# Mutating a nanobody against a CENP-V/GFA domain-containing protein

An isoleucine near the end of the target chain sits in a loop, touched by three side chains of the starting nanobody. The target is a CENP-V/GFA domain-containing protein from Alphaproteobacteria, or possibly one domain of it.

Target sequence: MSTRPIHEGGCLCGQVRYSFAGDPLLVAVCHCRNCQKQSGAPFSLVGAVADADYAESGETRVFVDHGESGAAVDRHFCPQCGSPIRSMAAALPGLTIVKMGTLDRPDQWPPVLEAYCDSAAQWMPALAQQRFPRSNIEA

Starting nanobody: EVQLVESGGGLVQPGRSLTLSCAASGFTIEHVVLGWYRQAPGKQRELVAAISRGSTVYADSVKGRFTISRDNAKNSIYLQMNSLRPEDTALYYCAAILIADDGYHYWGQGTQVTVSS

Predicted structure:
């Protein structure tokens, strides 16, 4: 039986804990305005994992948001301490978008791209070589 | 414009194999998460497999039987489906997936796979 490494994280107060197996599909910086407001930082660091590889205990509360594309985004956060944990996008069934800053070891995967750089704070240095004005899928 | 075109579906007997292809145009796939979803009659669309530059994921129901791969030079991804079962019968969709926080994706039109005697 093959086992993939398990990565763990959680909210500031500890009542939400999660784990996921294996490497995330992608780790990215998102500079969109909703990510800025939701994270309280000039960007959000996000990583995509399969729902099947993700497990969580504790209680999250959901803020139903809409992304810059207009699609629904369910933003899960700890109701006790406010930590953002994950987003569940209606456009991405089967994937959990983890707020990677909540990992117990948050420095394992540097971002490989930056999205919505048109919204980035003007004083931000580049954090990844692949940078996109908006989405990484643009016509 | 962004387009994803699936091909390779068909009618096959249980235990046989098929390879699905998805050709992308209007963007370069190298820095994009791409995946295969499927939808059986009366069921919700489910993720089958996804591939990024450095990682793959699979639904538990297909692990060990299906393999996702990509060819950056042809701007395409593939799904090799071995040991097909009747429960794999579905319309298979290629998807290009934006992994920014607000989530977004493009769908192809789908290719039908039918597994029956």
């Amino acid at each position: 039986m093959s086992t993939r490494p398990i990565h763990e994280g959680g909210c500031l107060c500890g009542q939400v804990r999660y784990s996921f197996a294996g490497d995330p599909l992608l780790v990215a910086v998102c500079h969109c305005r909703n990510c800025q407001k939701q994270s309280g930082a000039p960007f959000s660091l996000v990583g995509a994992v399969a729902d099947a590889d993700y497990a969580e205990s504790g209680e999250t509360r959901v803020f139903v948001d809409h992304g810059e594309s207009g699609a629904a985004v369910d933003r899960h956060f700890c109701p006790q301490c406010g930590s953002p944990i994950r987003s569940m996008a209606a456009a991405l069934p089967g994937l959990t978008i983890v707020k990677m800053g909540t990992l117990d070891r948050p420095d394992q995967w540097p971002p490989v791209l930056e999205a919505y750089c048109d919204s980035a704070a003007q004083w931000m240095p580049a954090l990844a070589q692949q940078r996109f004005p908006r989405s990484n899928i643009e016509a | 414009e962004v387009q994803l075109v699936e091909s390779g579906g068909g009618l096959v007997q249980p235990g046989r194999s098929l390879t699905l292809s998805c050709a992308a145009s209007g963007f370069t796939i190298e820095h994009v998460v791409l995946g295969w979803y499927r939808q059986a009659p009366g069921k919700q669309r489910e993720l089958v497999a996804a591939i990024s530059r450095g990682s793959t994921v699979y639904a538990d129901s297909v692990k060990g039987r299906f393999t996702i791969s990509r060819d950056n030079a042809k701007n395409s991804i593939y799904l090799q489906m071995n040991s097909l079962r009747p429960e794999d019968t579905a319309l298979y969709y290629c998807a290009a997936i934006l992994i920014a926080d607000d989530g977004y994706h493009y769908w192809g039109q789908g290719t039908q796979v039918t597994v029956s005697s």

All structures here are computed, and every verdict on binding is a prediction from the modelled interface, not a measurement. Each candidate is built on the baseline, the best design so far, and compared with it. Mutated residues belong to the nanobody, and the partners they touch belong to the target.

## Tyrosine in place of His31, asparagine in place of Ser55

In the CDR1 loop, His31 hydrogen-bonds to Gln130. In CDR2, Ser55 bonds to the Pro24 backbone and touches Leu25. This candidate is expected to be a stronger binder and becomes the baseline. Tyr31 rests against Gln130 without the bond, while Asn55 reaches the Asp23 backbone. The larger ring may help, but neither mutation is tested alone.

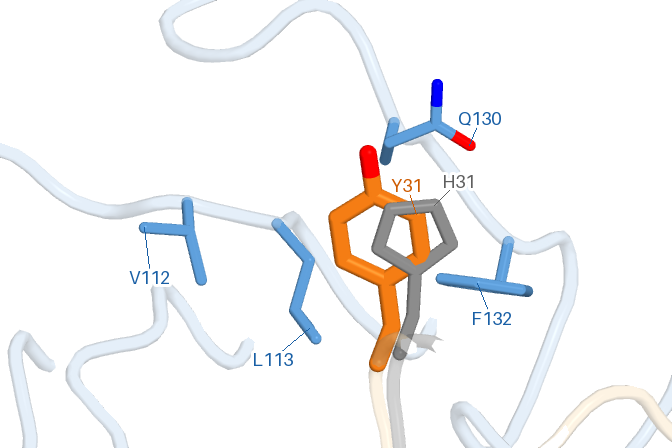
Tyrosine (orange) in place of His31 (gray), with target Leu113, Gln130 and Phe132 (blue). Only one of the repeated predictions is pictured each time, with dashes for its possible hydrogen bonds; the description keeps to bonds found in a majority of the models.

## Alanine in place of Val57, leucine in place of Ile97

Val57 in CDR2 touches Leu25 and Ala50, and the nanobody's Ile97 in CDR3 meets Leu92 and Leu95. The predicted effect is positive, so both mutations stay. Ala57 only grazes the target, and Leu97 retains Leu92. These sparser contacts do not explain the gain.

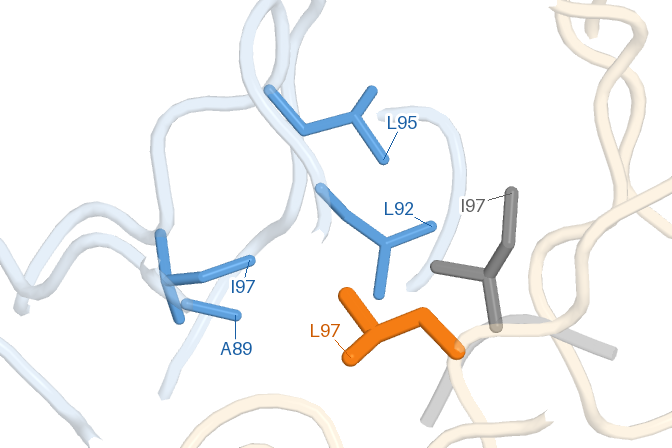
Leucine in place of nanobody Ile97, with target Leu92 and Leu95.

## Methionine in place of Val33 and Asp102, glutamine in place of Ile99

Val33 in CDR1 lies against Leu25 and Leu26. In CDR3, Ile99 touches Tyr116 and Ser135, while Asp102 hydrogen-bonds to Glu68, Ser69 and Tyr116. The combination is predicted to weaken binding and is dropped. Both methionines find packing partners, but Met102 makes no hydrogen bonds. Gln99 bonds to the Leu26 and Val46 backbones, perhaps too little reward for burying an amide among nonpolar residues.

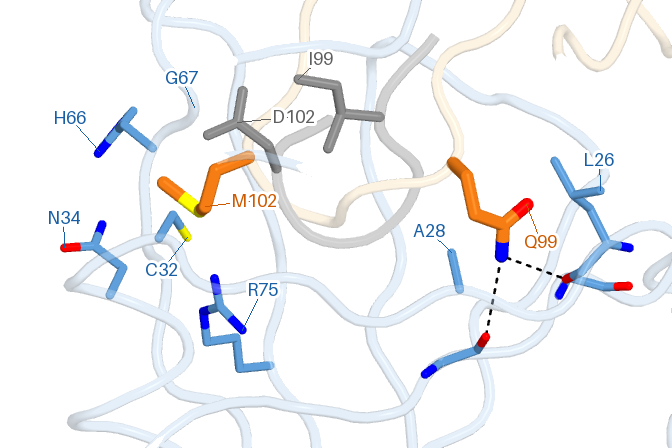
Methionine in place of Asp102 and glutamine in place of Ile99, with target Leu26, Asn34 and Val46.

## Phenylalanine in place of Tyr31, glycine in place of Asp102

Tyr31 contacts Leu113 and Gln130, and Asp102 has the bonds just described. Predicted binding is about the same, and the baseline stands. The pose shifts, Phe31 loses Leu113, and Gly102 makes little contact. A new salt bridge from nanobody Lys63 to target Asp53 may partly compensate.

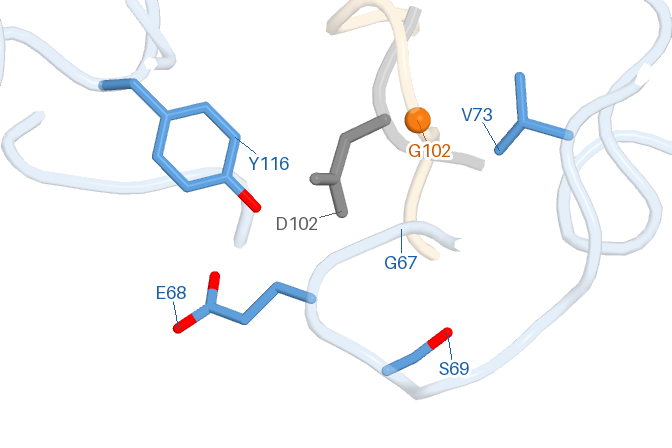
Glycine in place of Asp102, with target Glu68, Ser69 and Tyr116.

## Aspartate in place of Ala96, methionine in place of Ala100

Within CDR3, Ala96 brushes Leu92 and Ala100 touches the target's Ile97. This candidate is expected to be a weaker binder and is set aside. Asp96 meets Ile137, and Met100 spreads across Ala28, Cys30, Ala115 and Tyr116. A charge beside a nonpolar side chain, or the added bulk, may outweigh this packing.

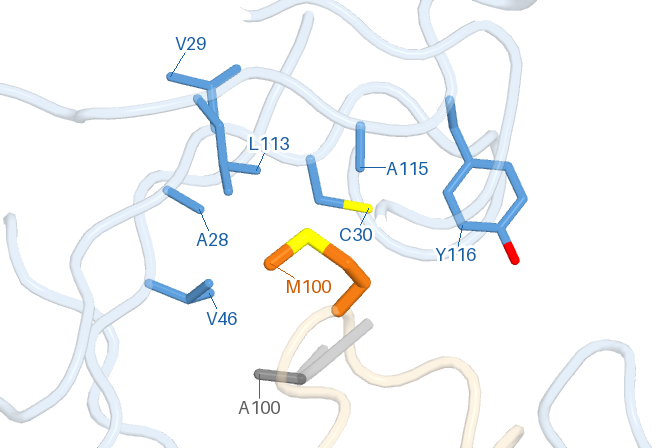
Methionine in place of Ala100, with target Ala28, Cys30 and Tyr116.

## Valine in place of Ile99, phenylalanine in place of Tyr104

Ile99 touches Tyr116 and Ser135, while Tyr104, also in CDR3, meets Ser69, Ser135 and Ile137. The predicted effect is negative, so neither mutation stays. Val99 settles against Leu26, Ala28 and Asn136, and Phe104 nearly loses contact. Even these small deletions appear to rearrange the loop.

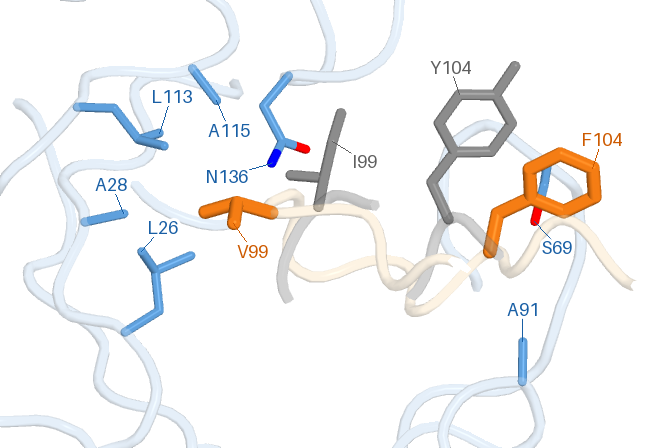
Valine in place of Ile99 and phenylalanine in place of Tyr104, with target Leu26, Ser69 and Asn136.

## Lysine in place of Gly26, leucine in place of Ile99

Gly26 in CDR1 skims Ile137, and Ile99 again starts against Tyr116 and Ser135. The pair is predicted to weaken binding and is discarded. Lys26 remains peripheral, while Leu99 moves to Leu26 and Ala48. Side-chain shape at 99 may matter, though losing a flexible glycine could also be costly.

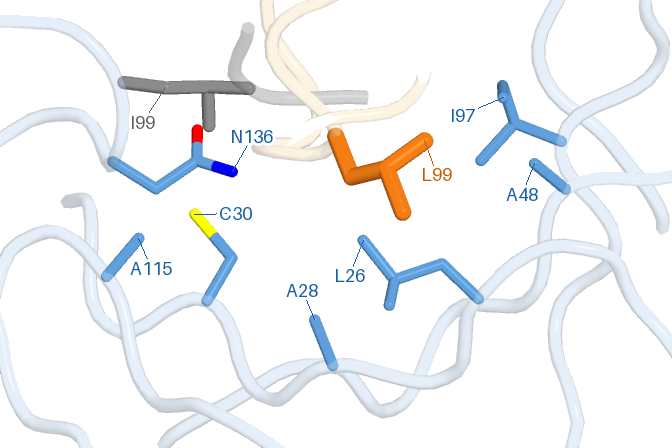
Leucine in place of Ile99, with target Leu26 and Ala48.

## Valine in place of Leu98, threonine in place of Ala100, glycine in place of Asp101

In CDR3, Leu98 touches Ile137, Ala100 meets the target's Ile97, and Asp101 forms salt bridges with Arg75 and Lys99. These mutations are predicted to strengthen binding, and all enter the baseline.

Val98 keeps Ile137, while Thr100 fits against Cys30 and Ala115 and hydrogen-bonds to Asn136. Gly101 trades the salt bridges for a backbone bond to Glu68. Those bridges may not have repaid the cost of stripping water from aspartate, or glycine may let the loop settle better.

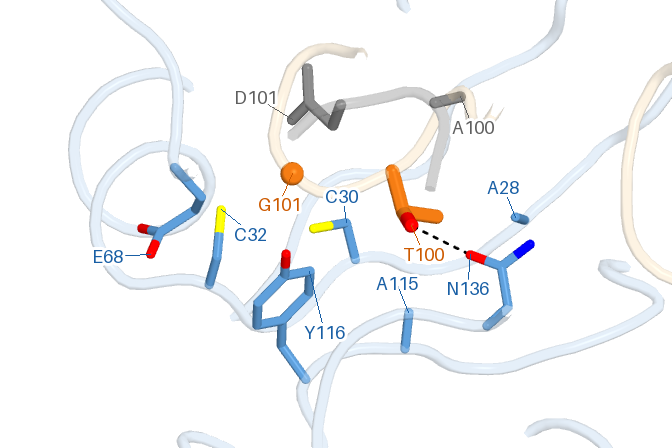
Glycine in place of Asp101 and threonine in place of Ala100, with the old binder overlaid on the new pose beside target Cys30, Glu68 and Asn136.

## Phenylalanine in place of Tyr31, glycine in place of Asp102, revisited

Tyr31 now touches Leu113, Gln130 and Phe132, and Asp102 forms a salt bridge with Arg75. The predicted effect is roughly neutral, leaving the baseline in place. Phe31 packs only against Gln130, and Gly102 loses the bridge. The contacts do not show why this costs so little.

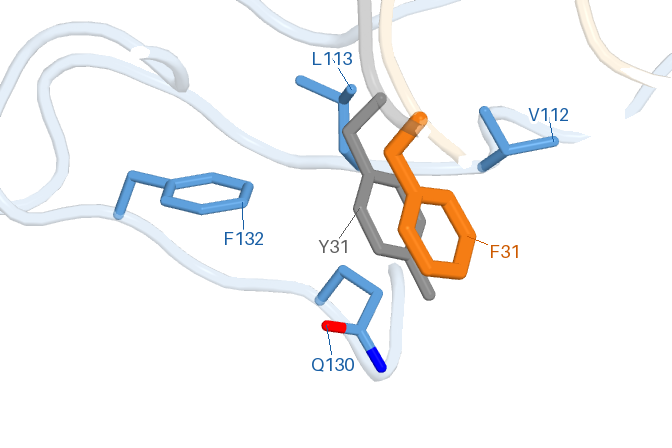
Phenylalanine in place of Tyr31, with target Leu113, Gln130 and Phe132.

## Serine in place of Tyr104 and His105

Tyr104 contacts Ser69, Ser135 and Ile137, while its neighbour His105 hydrogen-bonds to the Ala91 backbone. The candidate is expected to be a stronger binder, and both serines carry forward. Ser104 makes little contact, and Ser105 preserves the bond. The nanobody's Trp107 now reaches Pro93 and its Asp102 bonds to Asn34, suggesting that smaller side chains let nearby residues engage.

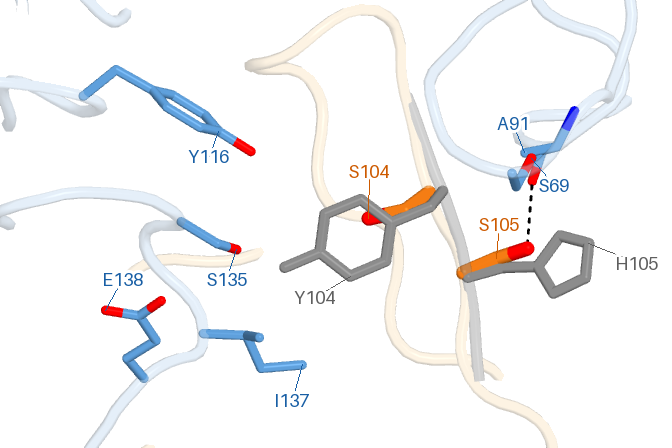
Serine in place of Tyr104 and His105, with target Ala91, Ser135 and Ile137.

## Glycine in place of Ala50, serine in place of Gly103

The nanobody's Ala50, in CDR2, rests on Leu25, and Gly103 in CDR3 grazes Leu92. Predicted binding hardly changes, so neither mutation is kept. Gly50 largely releases Leu25 as Ser103 meets Leu92, possibly an even trade.

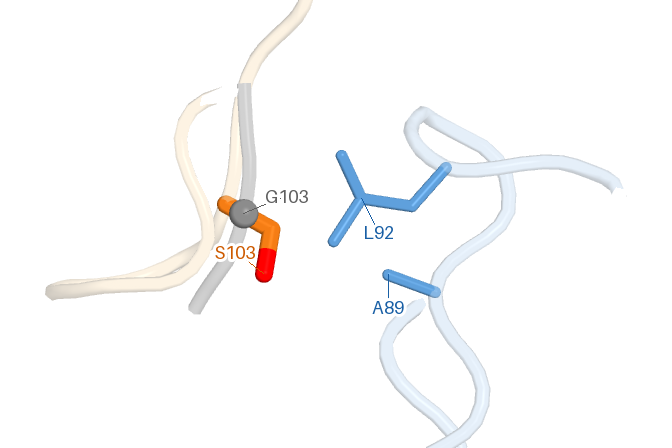
Serine in place of Gly103, with target Ala89 and Leu92.

## Glutamine in place of Val32, histidine in place of Thr56

Val32 in CDR1 touches Ile137, while Thr56 in CDR2 scarcely reaches Arg4 and Leu25. This candidate is expected to bind about as well as the baseline, which stays. His56 remains marginal. Gln32 adds hydrogen bonds to Asn136, but nanobody Tyr31 loses its own bond there and some packing, which may cancel the benefit.

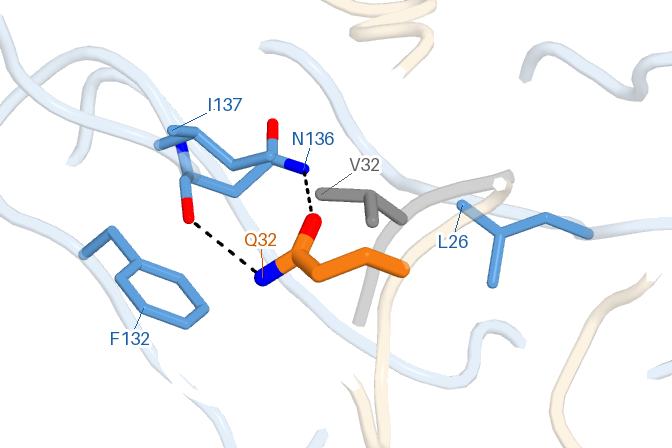
Glutamine in place of Val32, with target Asn136 and Ile137.

## Phenylalanine in place of Tyr31, isoleucine in place of Val98

Tyr31 lies against Leu113, Gln130 and Phe132, and Val98 against Ile137. Little change in binding is predicted, and the baseline holds. Both replacements keep these partners, suggesting that the tyrosine hydroxyl is dispensable.

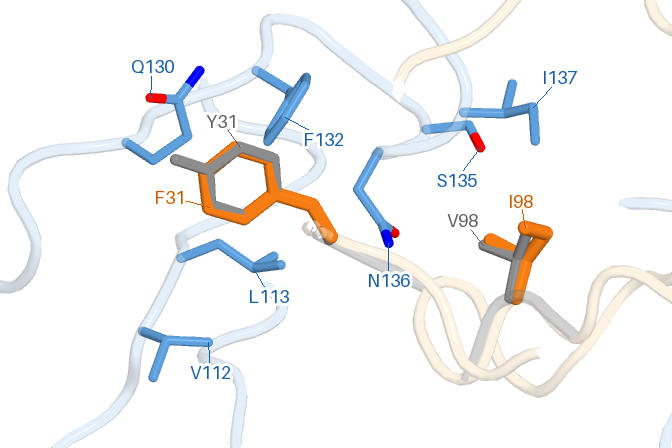
Phenylalanine in place of Tyr31 and isoleucine in place of Val98, with target Leu113, Phe132 and Ile137.

## Methionine in place of Ala50, leucine in place of Asn55, phenylalanine in place of Thr100

The nanobody's Ala50 touches Leu25, Asn55 bonds to the Pro24 backbone, and Thr100 bonds to Asn136. The predicted effect is negative, and the candidate is dropped. Each replacement packs more widely, but both hydrogen bonds vanish, and nanobody Val33 and Leu47 lose contacts. The extra bulk may hold the surfaces apart.

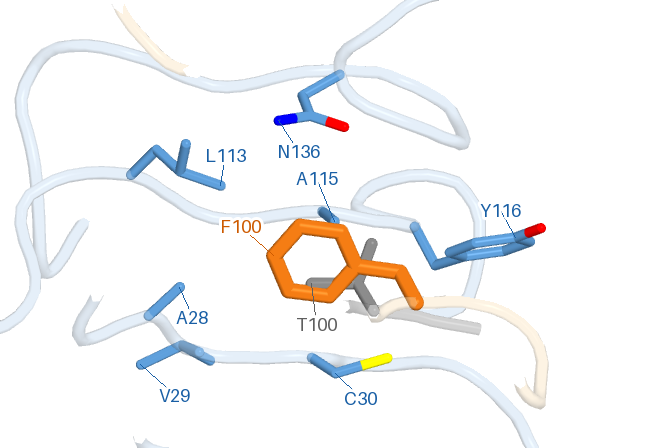
Phenylalanine in place of Thr100, with target Cys30, Tyr116 and Asn136.

## Serine in place of Phe27, aspartate in place of Ala57

Phe27 in CDR1 touches Ile137, and Ala57 now rests on Leu25. Binding is predicted to be similar, so the baseline remains. Ser27 keeps Ile137 and bonds to its backbone. Asp57 forms a salt bridge with Arg4 but also approaches the target's Asp53, so attraction and repulsion may balance.

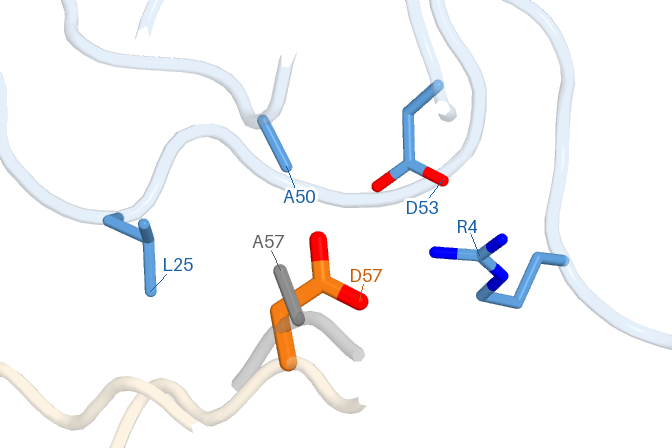
Aspartate in place of Ala57, with target Arg4, Leu25 and Asp53.

## Glutamine in place of Thr100, threonine in place of Gly101, methionine in place of Ser105

Thr100 bonds to Asn136, Gly101 skims Cys30, Cys32 and Tyr116, and Ser105 bonds to Ala91. A weaker binder is expected, and none of the mutations is kept. Thr101 gains a bond to the Glu68 backbone and Met105 meets Leu92, but Gln100 almost disengages. Losing the bonds at 100 and 105 plausibly contributes.

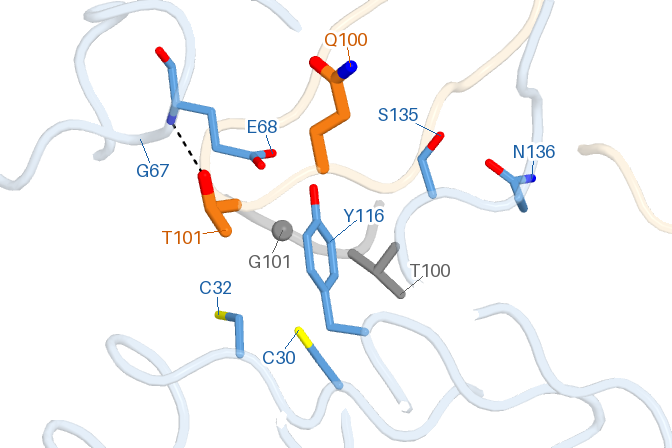
Threonine in place of Gly101 and glutamine in place of Thr100, with target Glu68, Tyr116 and Asn136.

## Tryptophan in place of Val32 and Ile99

Val32 touches Ile137, and Ile99 now nestles among the target's Leu26, Val46, Gly47, Ala48 and Ile97. The pair is predicted to weaken binding greatly and is discarded. Trp32 keeps Ile137 and Trp99 extends to Leu113, while nanobody Tyr31 loses Leu113, Phe132 and its bond to Asn136. One or both large rings probably crowd the interface.

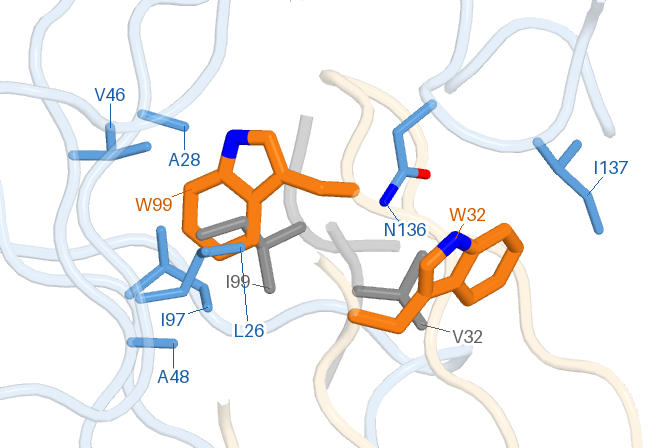
Tryptophan in place of Ile99 and Val32, with target Leu26, Val46 and Ile137.

## The resulting design

The best candidate is the one that introduces Ser104 and Ser105. It also carries Tyr31, Asn55, Ala57, Leu97, Val98, Thr100 and Gly101. Its interface is modelled with confidence, and it is expected to be a far stronger binder than the starting nanobody.

Final sequence: EVQLVESGGGLVQPGRSLTLSCAASGFTIEYVVLGWYRQAPGKQRELVAAISRGNTAYADSVKGRFTISRDNAKNSIYLQMNSLRPEDTALYYCAALVITGDGSSYWGQGTQVTVSS

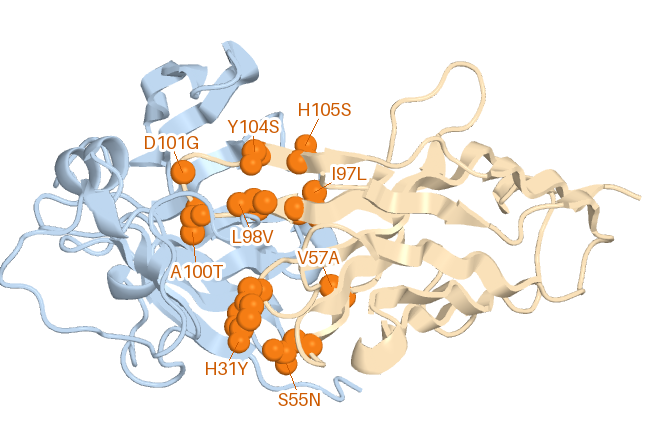
The final complex, with the target pale blue, the nanobody pale orange and the mutated side chains as orange spheres.

## What this target wants from a binder

The predictions favor covering three nonpolar patches of the target: Leu25 and Leu26 with binder position 33 and CDR2, Leu92 to Leu95 with binder Leu97 and the framework, and Ile137 with binder positions 27, 32, 98 and 106.

On the binder, they favor an aromatic ring at 31, isoleucine at 99, compact threonine at 100 beside glycine at 101, and small polar residues at 55, 104 and 105. The charge at 102 appears optional. Because the mutations come in groups, these preferences are inferences.

They disfavor replacing Ile99, putting long or bulky side chains at 100, and enlarging several residues together where their neighbours already touch the target.